The target is an OST-HTH/LOTUS domain-containing protein from Sphingomonadaceae, possibly just one domain of it. The site spans helices, neighbouring strands and loops, and mixes hydrophobic side chains with charged ones.

Target sequence: MKKPPTAAVPLIRTALAQLDDLDSWHSLGAVGSRLNVLLSDFDPRTYGCSKLLSLIEKSGAFNVRRDDLRVYIRPKKD

Starting nanobody: QVQLQESGGGLVQAGGSLRLSCAASGRTDSIDYMGWFRQAPGKEREFVATISLDTGSAYYTDSVKGRFTISRDNAKNTVYLQMNSLKPDDTAVYYCAAERFTDNWGDTEIIPLYWGQGTQVTVSS

Predicted starting complex, target first:
Amino acid sequence: MKKPPTAAVPLIRTALAQLDDLDSWHSLGAVGSRLNVLLSDFDPRTYGCSKLLSLIEKSGAFNVRRDDLRVYIRPKKD
Amino acid sequence: QVQLQESGGGLVQAGGSLRLSCAASGRTDSIDYMGWFRQAPGKEREFVATISLDTGSAYYTDSVKGRFTISRDNAKNTVYLQMNSLKPDDTAVYYCAAERFTDNWGDTEIIPLYWGQGTQVTVSS
């Protein structure tokens, strides 16, 4: 069953908190690695997305910054 | 396999505007982003702006935020860079790039696979 992209937000926030602190910029690669540790069968396709970045973009809950060839994310402030 | 053709460069006074176009042809099924890099004389090529062909999300380097807008027309496989409030520091050759986002879960990066020939933008003071 396909879930909405917003349903991934708690898991992604947990991954961010485990990397350092929740409010820091984290590389997308580091976030993806942490997600695989948290849930070994994590797959953006569960949320109708082919790629992690598309899931993050469609969730609407994260700021995304591009620096040269790297992508960084952090949660949007409430 | 992908050819990129830029157009729209030229000479403009500071404060002016230009609109760059980049049309892609060939096999585009592996391309996730299209966008622009620029290279000023004596400097390294730098990222300017890119847009997701899937989601339409756009990203900009800090120095152009609020002044440049990237947009897409997927039916024409074309992206546009609207450059407003141009400054002499924006003078550079602008290169269109077609980029792949790797989808290795946990190990991700952007790879510019194809480049255009470049179009000169010159902003006079």

Numbering is sequential along each chain, with no antibody scheme. All structures and binding outcomes here are computed, not measured. Each variant changes the incumbent, meaning the best design so far, and is compared with it. Residues belong to the nanobody unless marked as the target's.

Ser52→Leu, Asp107→Asn and Thr108→Ser are predicted to destabilize the complex. In CDR3, Thr108 hydrogen-bonds to the backbone of target Gly29, whereas serine just rests against target Leu28. Tyr33 also loses its hydrogen bond to target Glu57. Positions 52 and 107 only graze the target before and after, so the lost bonds are the likelier cost. The starting design stays.

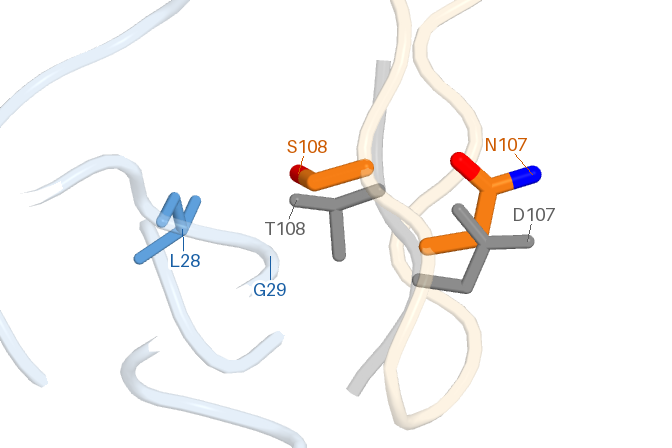
Thr108→Ser and Asp107→Asn near target Leu28 and Gly29, with old side chains gray, new ones orange and target residues blue. Dashes in these pictures mark polar contacts in a single prediction; the text follows the consensus of the predictions, so the two can differ.

With Tyr33→Gly and Tyr59→Ser, the variant should keep about the incumbent's affinity. Both tyrosines, in CDR1 and CDR2, hydrogen-bond to target Glu57. Glycine makes no lasting contact, and serine reaches only target Arg66. Framework Phe47 picks up target Asp68, but the contacts don't really explain why so much loss is tolerated. Neither change is kept.

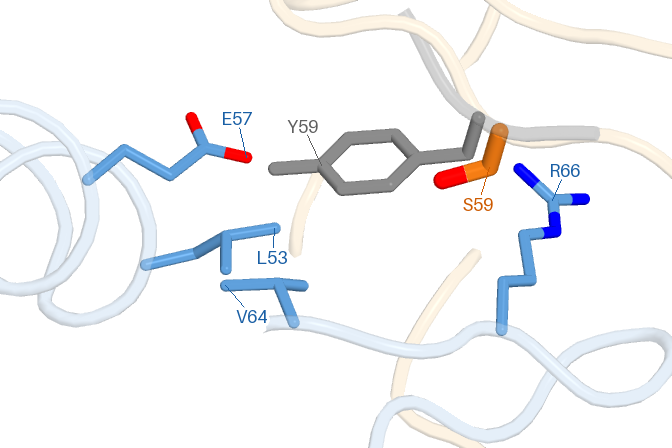
Tyr59→Ser with target Leu53, Glu57, Val64 and Arg66.

With Thr55→Ser and Ile110→Phe, modelled binding improves greatly. Ser55 in CDR2 retains the hydrogen bond to target Glu57. Phe110 in CDR3 lies against target Arg66, Leu69 and Val71, as isoleucine does, and keeps the backbone-to-backbone bond with that leucine. A broad ring plausibly fills this largely hydrophobic patch better, though the serine may contribute. Both changes carry forward.

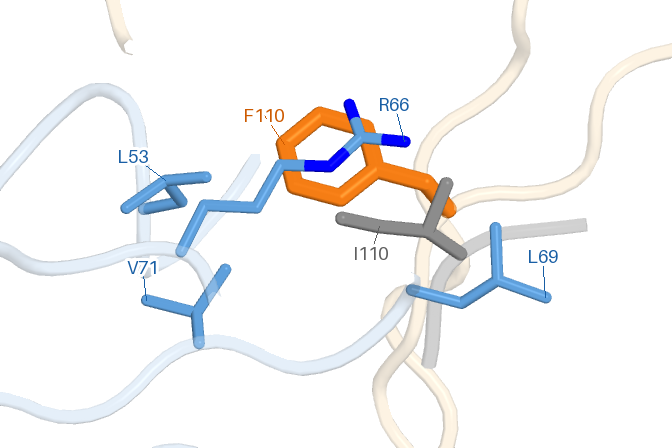
Ile110→Phe with target Leu53, Arg66, Leu69 and Val71.

Under Asp103→Glu and Thr108→Tyr, both in CDR3, predicted binding is improved. Asp103 only leans on target Lys51, while the longer glutamate also hydrogen-bonds to the backbone of target Leu52 and Leu53. That would suit a carboxylate, since the start of a helix exposes free amide groups. Tyr108 gives up the bond to target Gly29 but covers both it and target Leu28. The pair joins the incumbent.

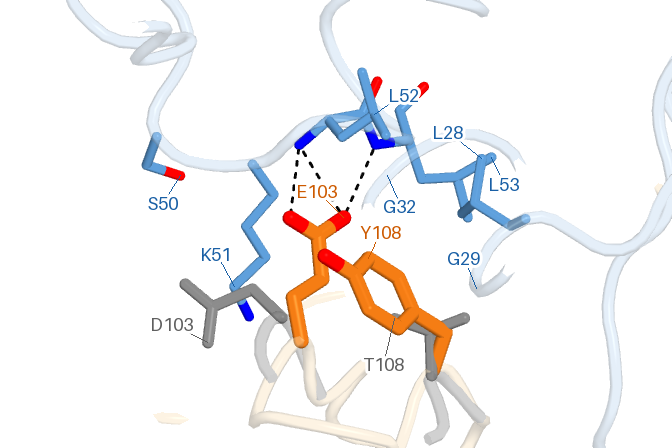
Asp103→Glu and Thr108→Tyr with target Leu28, Gly29, Lys51, Leu52 and Leu53.

For Ser57→Asn with Tyr59→Lys, we'd expect much weaker binding than the incumbent's. No reliable pose emerges, so there are no new contacts to read. Ser57 sits against target Glu57, and Tyr59 spans target Glu57, Val64 and Arg66. A lysine beside that arginine may be repelled. Both are dropped.

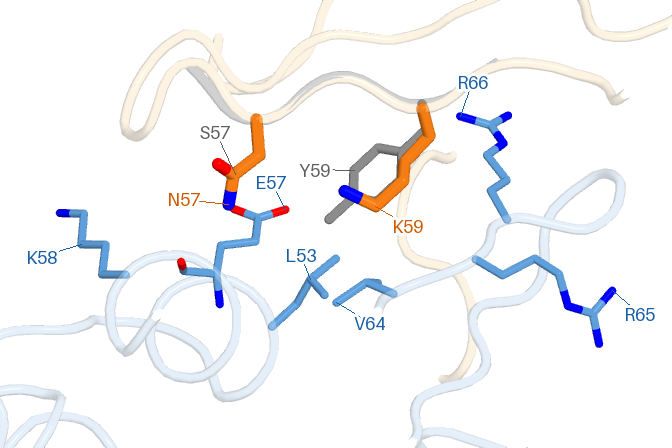
Tyr59→Lys and Ser57→Asn, laid onto the earlier pose, with target Glu57, Val64 and Arg66.

Ser55→Gln and Phe110→Trp destabilize the modelled complex. Glutamine still bonds to target Glu57, and tryptophan extends its reach to target Leu53 and Arg70. However, Asp54 loses its salt bridge to target Lys58, and Phe101 its backbone bond to target Lys51. The extra bulk may nudge the nanobody out of place. The incumbent stands.

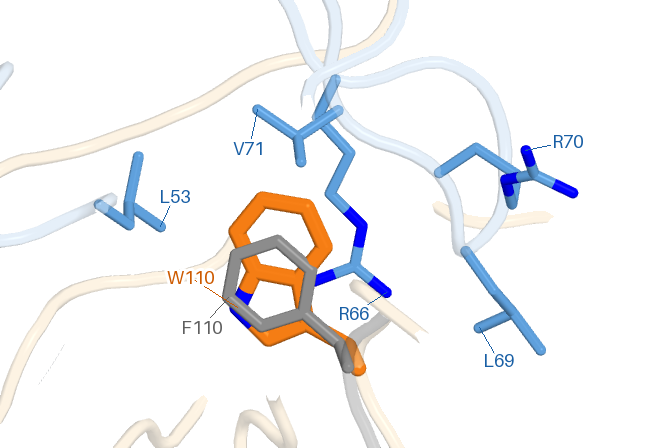
Phe110→Trp with target Leu53, Arg66, Leu69, Arg70 and Val71.

The variant with Asp32→Tyr, Ser55→Tyr and Glu99→Tyr is expected to lose a great deal of affinity. Its placement is uncertain, but the changes remove the acids that pair with target Lys51 and Arg66, and put a large ring where serine bonds to target Glu57. Any of these could be responsible, and none is kept.

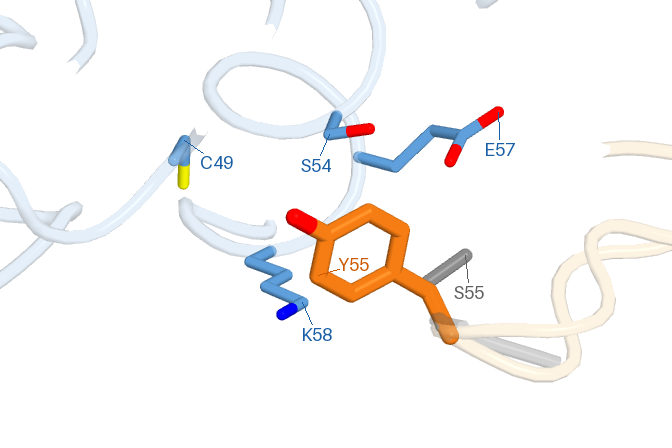
Ser55→Tyr, laid onto the earlier pose, with target Ser54, Glu57 and Lys58.

With Tyr33→Leu and Pro112→Arg, predicted binding worsens sharply. The model cannot settle on a complex. Leucine can't replace Tyr33's hydrogen bond to target Glu57, but glycine was tolerated there in an earlier background. I'd suspect the arginine, which puts a charge where CDR3's proline meets target Leu69. Both are discarded.

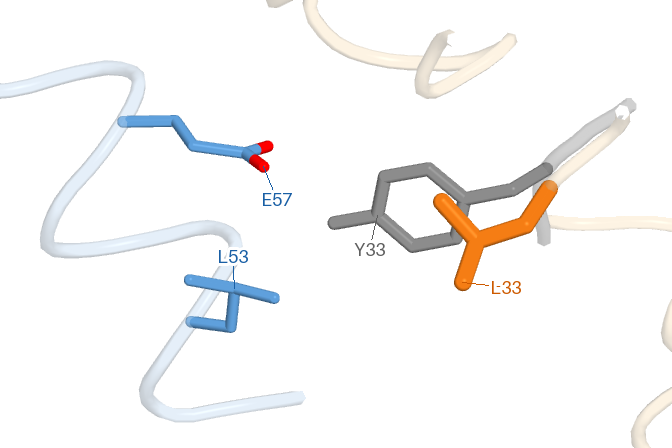
Tyr33→Leu, laid onto the earlier pose, near target Leu53 and Glu57.

Under Phe110→Asn and Pro112→Val, computed binding is badly impaired. Asn110 only brushes target Arg66 and Leu69, losing target Val71 and the backbone bond. Val112 scarcely reaches target Leu69, and Glu109 lets go of it too. A small polar side chain seems a poor cover for this patch, and losing proline may loosen the loop. The incumbent stays.

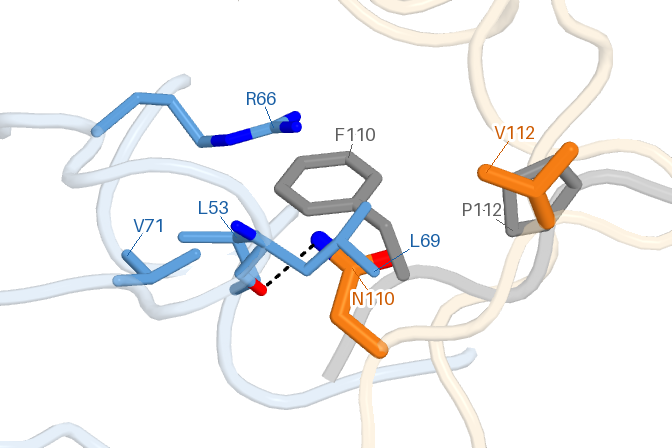
Phe110→Asn and Pro112→Val with target Arg66, Leu69 and Val71.

For Tyr59→Gln with Phe110→Leu, we'd expect binding far below the incumbent's. There is no trustworthy pose to inspect. Both changes remove a ring that lies against target Arg66, so lost packing around that residue is a reasonable guess. Neither carries forward.

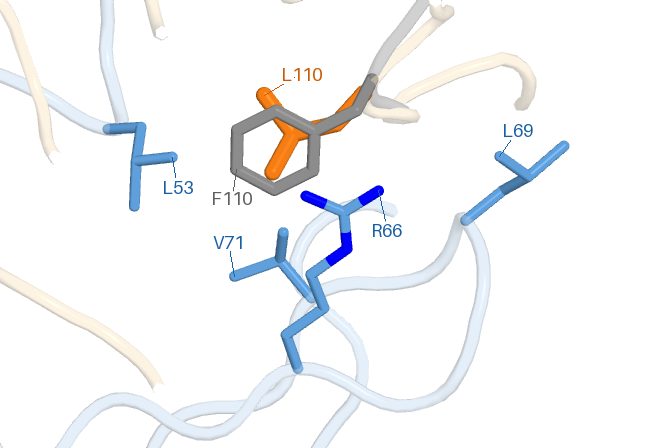
Phe110→Leu with target Leu53, Arg66, Leu69 and Val71.

Ser57→Phe, Phe101→Trp and Asp107→Asn are predicted to stabilize the complex. Phe57 adds target Val64 to serine's contact with target Glu57. Trp101 in CDR3 keeps target Leu28, Leu53 and Val71, and lies along target Lys51 instead of bonding to its backbone. Position 107 has no persistent contact either way. More buried hydrophobic surface probably outweighs the loss of Asp32's salt bridge to target Lys51. All three enter the incumbent.

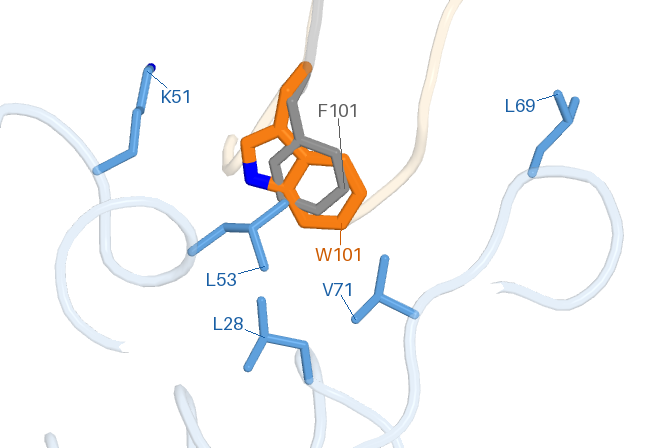
Phe101→Trp with target Leu28, Lys51, Leu53 and Val71.

The variant with Ser55→Asp, Tyr59→Arg and Phe110→Leu should lose much of its affinity. It has no dependable pose. Judging from the old contacts, aspartate would face target Glu57 and arginine would face target Arg66, both like-charge pairings, while position 110 loses its ring. The set is rejected.

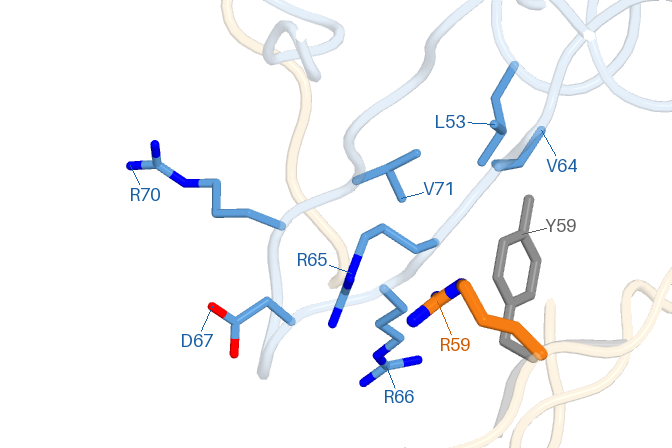
Tyr59→Arg, laid onto the earlier pose, with target Val64, Arg65 and Arg66.

With Tyr33→Pro, Tyr59→Phe and Tyr108→Arg, modelled binding worsens greatly. The interface can't be placed with confidence. Both tyrosine hydroxyls that bond to target Glu57 are gone, although an earlier design tolerated that. Proline may distort CDR1, or arginine may be a poor substitute for the ring over target Leu28 and Gly29. Nothing is kept.

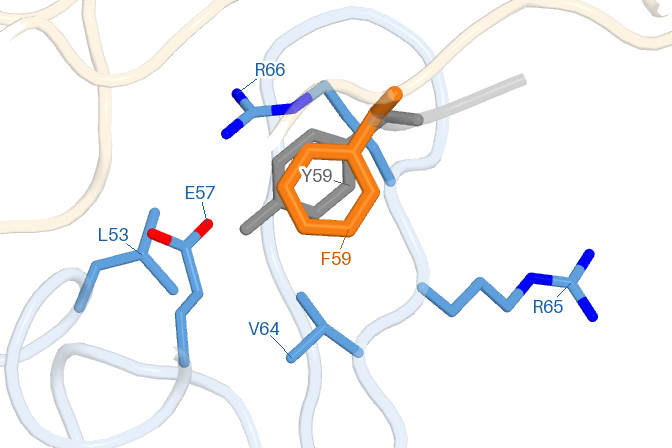
Tyr59→Phe with target Glu57, Val64 and Arg66.

Under Tyr33→His, Asp54→Glu and Glu103→Gln, predicted binding is severely impaired. His33 loses the hydrogen bond to target Glu57. Neutral Gln103 still bonds to the backbone of target Leu52, but not of target Leu53. Glu54 keeps the salt bridge to target Lys58, and new polar contacts appear elsewhere, so the size of the drop is hard to explain. The lost charge at the helix start may matter. The incumbent remains.

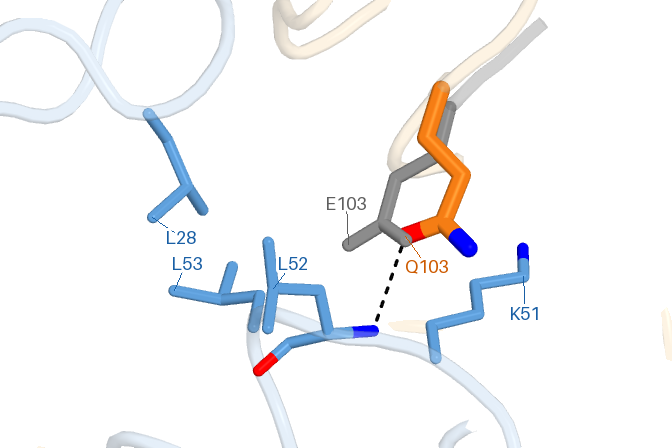
Glu103→Gln with target Lys51, Leu52 and Leu53.

For Glu103→Asp, Tyr108→Leu and Phe110→Pro, we'd expect much weaker binding. No convincing pose results. Aspartate shortens the reach toward the backbone of target Leu52 and Leu53, and leucine removes the ring over target Leu28. Proline has no amide hydrogen, which could break the backbone pairing with target Leu69. These are dropped too.

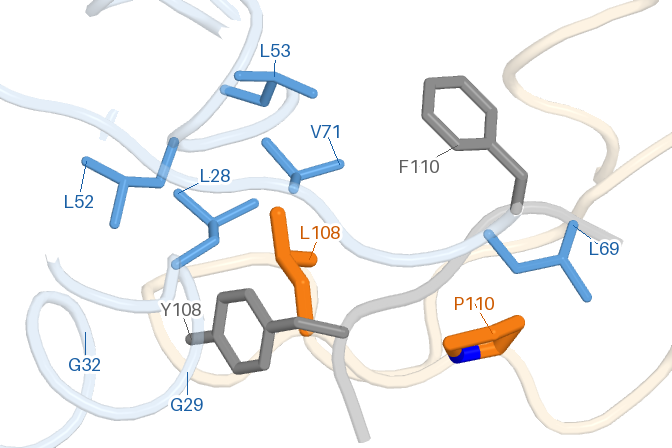
Tyr108→Leu and Phe110→Pro with target Leu28, Gly29, Leu69 and Val71.

Tyr108→Thr and Phe110→Leu strongly destabilize the predicted complex. Threonine regains its bond to the backbone of target Gly29 but leaves target Leu28. Leu110 keeps target Arg66 and the backbone pairing, yet no longer packs against target Leu69 or Val71. Backbone hydrogen bonds apparently don't make up for the lost hydrophobic cover. The incumbent keeps both rings.

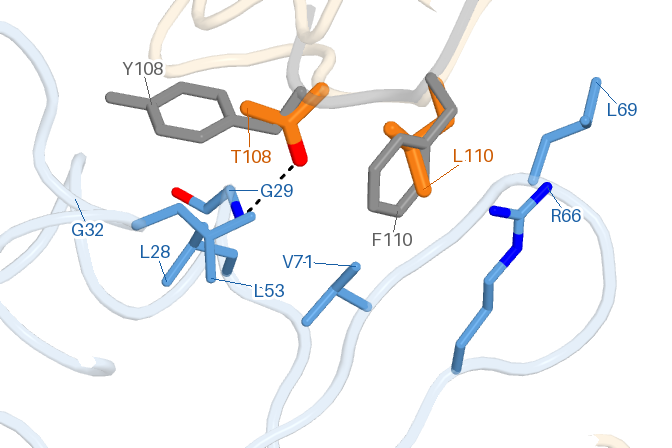
Tyr108→Thr and Phe110→Leu with target Leu28, Gly29, Arg66, Leu69 and Val71.

The Ser55→Met and Glu99→Arg variant is expected to lose affinity heavily. Its binding mode is unresolved. Methionine lacks the hydroxyl that bonds to target Glu57, and arginine would turn CDR3's salt bridge with target Arg66 into a repulsion. Neither is adopted.

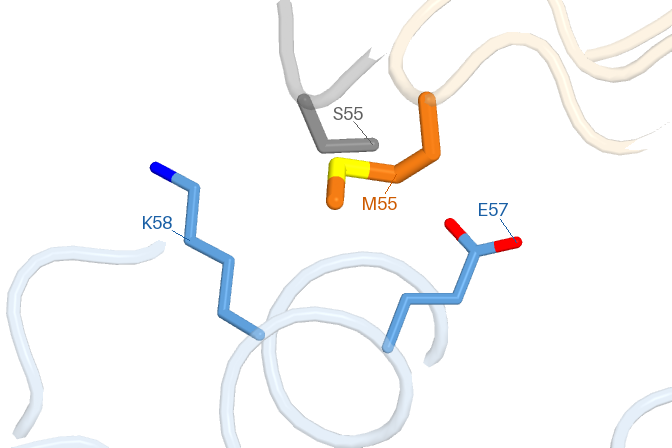
Ser55→Met, laid onto the earlier pose, with target Glu57 and Lys58.

The best design overall carries Thr55→Ser, Ser57→Phe, Phe101→Trp, Asp103→Glu, Asp107→Asn, Thr108→Tyr and Ile110→Phe. It is predicted to bind far better than the start, with a confidently modelled interface.

Final sequence: QVQLQESGGGLVQAGGSLRLSCAASGRTDSIDYMGWFRQAPGKEREFVATISLDSGFAYYTDSVKGRFTISRDNAKNTVYLQMNSLKPDDTAVYYCAAERWTENWGNYEFIPLYWGQGTQVTVSS

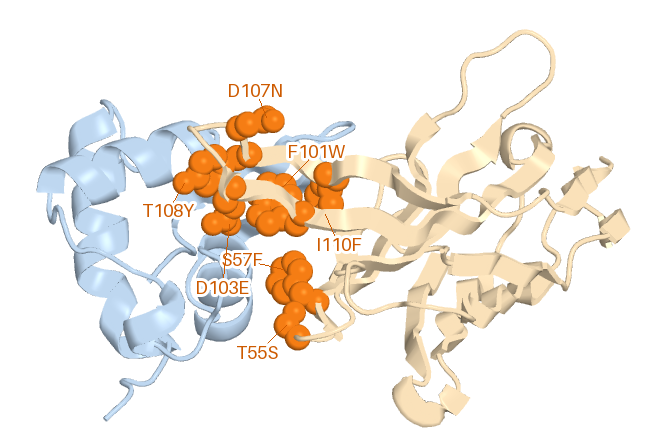
The final complex, with the target pale blue, the nanobody pale orange and side chains that differ from the start as orange spheres.

Since the changes always come in groups, what this target wants at any one position is an inference. The predictions favor aromatic cover from CDR3: Trp101 over target Leu28, Leu53 and Val71, Tyr108 over target Leu28 and Gly29, and Phe110 against target Arg66, Leu69 and Val71 with its backbone pairing intact. Pro112 adds to the contact with target Leu69.

Around that core, they favor Glu103 reaching the backbone of target Leu52 and Leu53, and acids facing the target's positive charges, notably Glu99 with target Arg66 and Asp54 with target Lys58. Ser55, Tyr33 and Tyr59 offer hydroxyls to target Glu57, though the tyrosines are dispensable in the starting design. Phe57 and Tyr59 cover target Val64.

They disfavor variants with positive charge near target Arg66 or Leu69, a large or acidic residue at 55, or a shorter or neutral one at 103. At 110, phenylalanine looks like the best fit, as variants that swap it for leucine, asparagine, proline or tryptophan are all predicted to bind more weakly.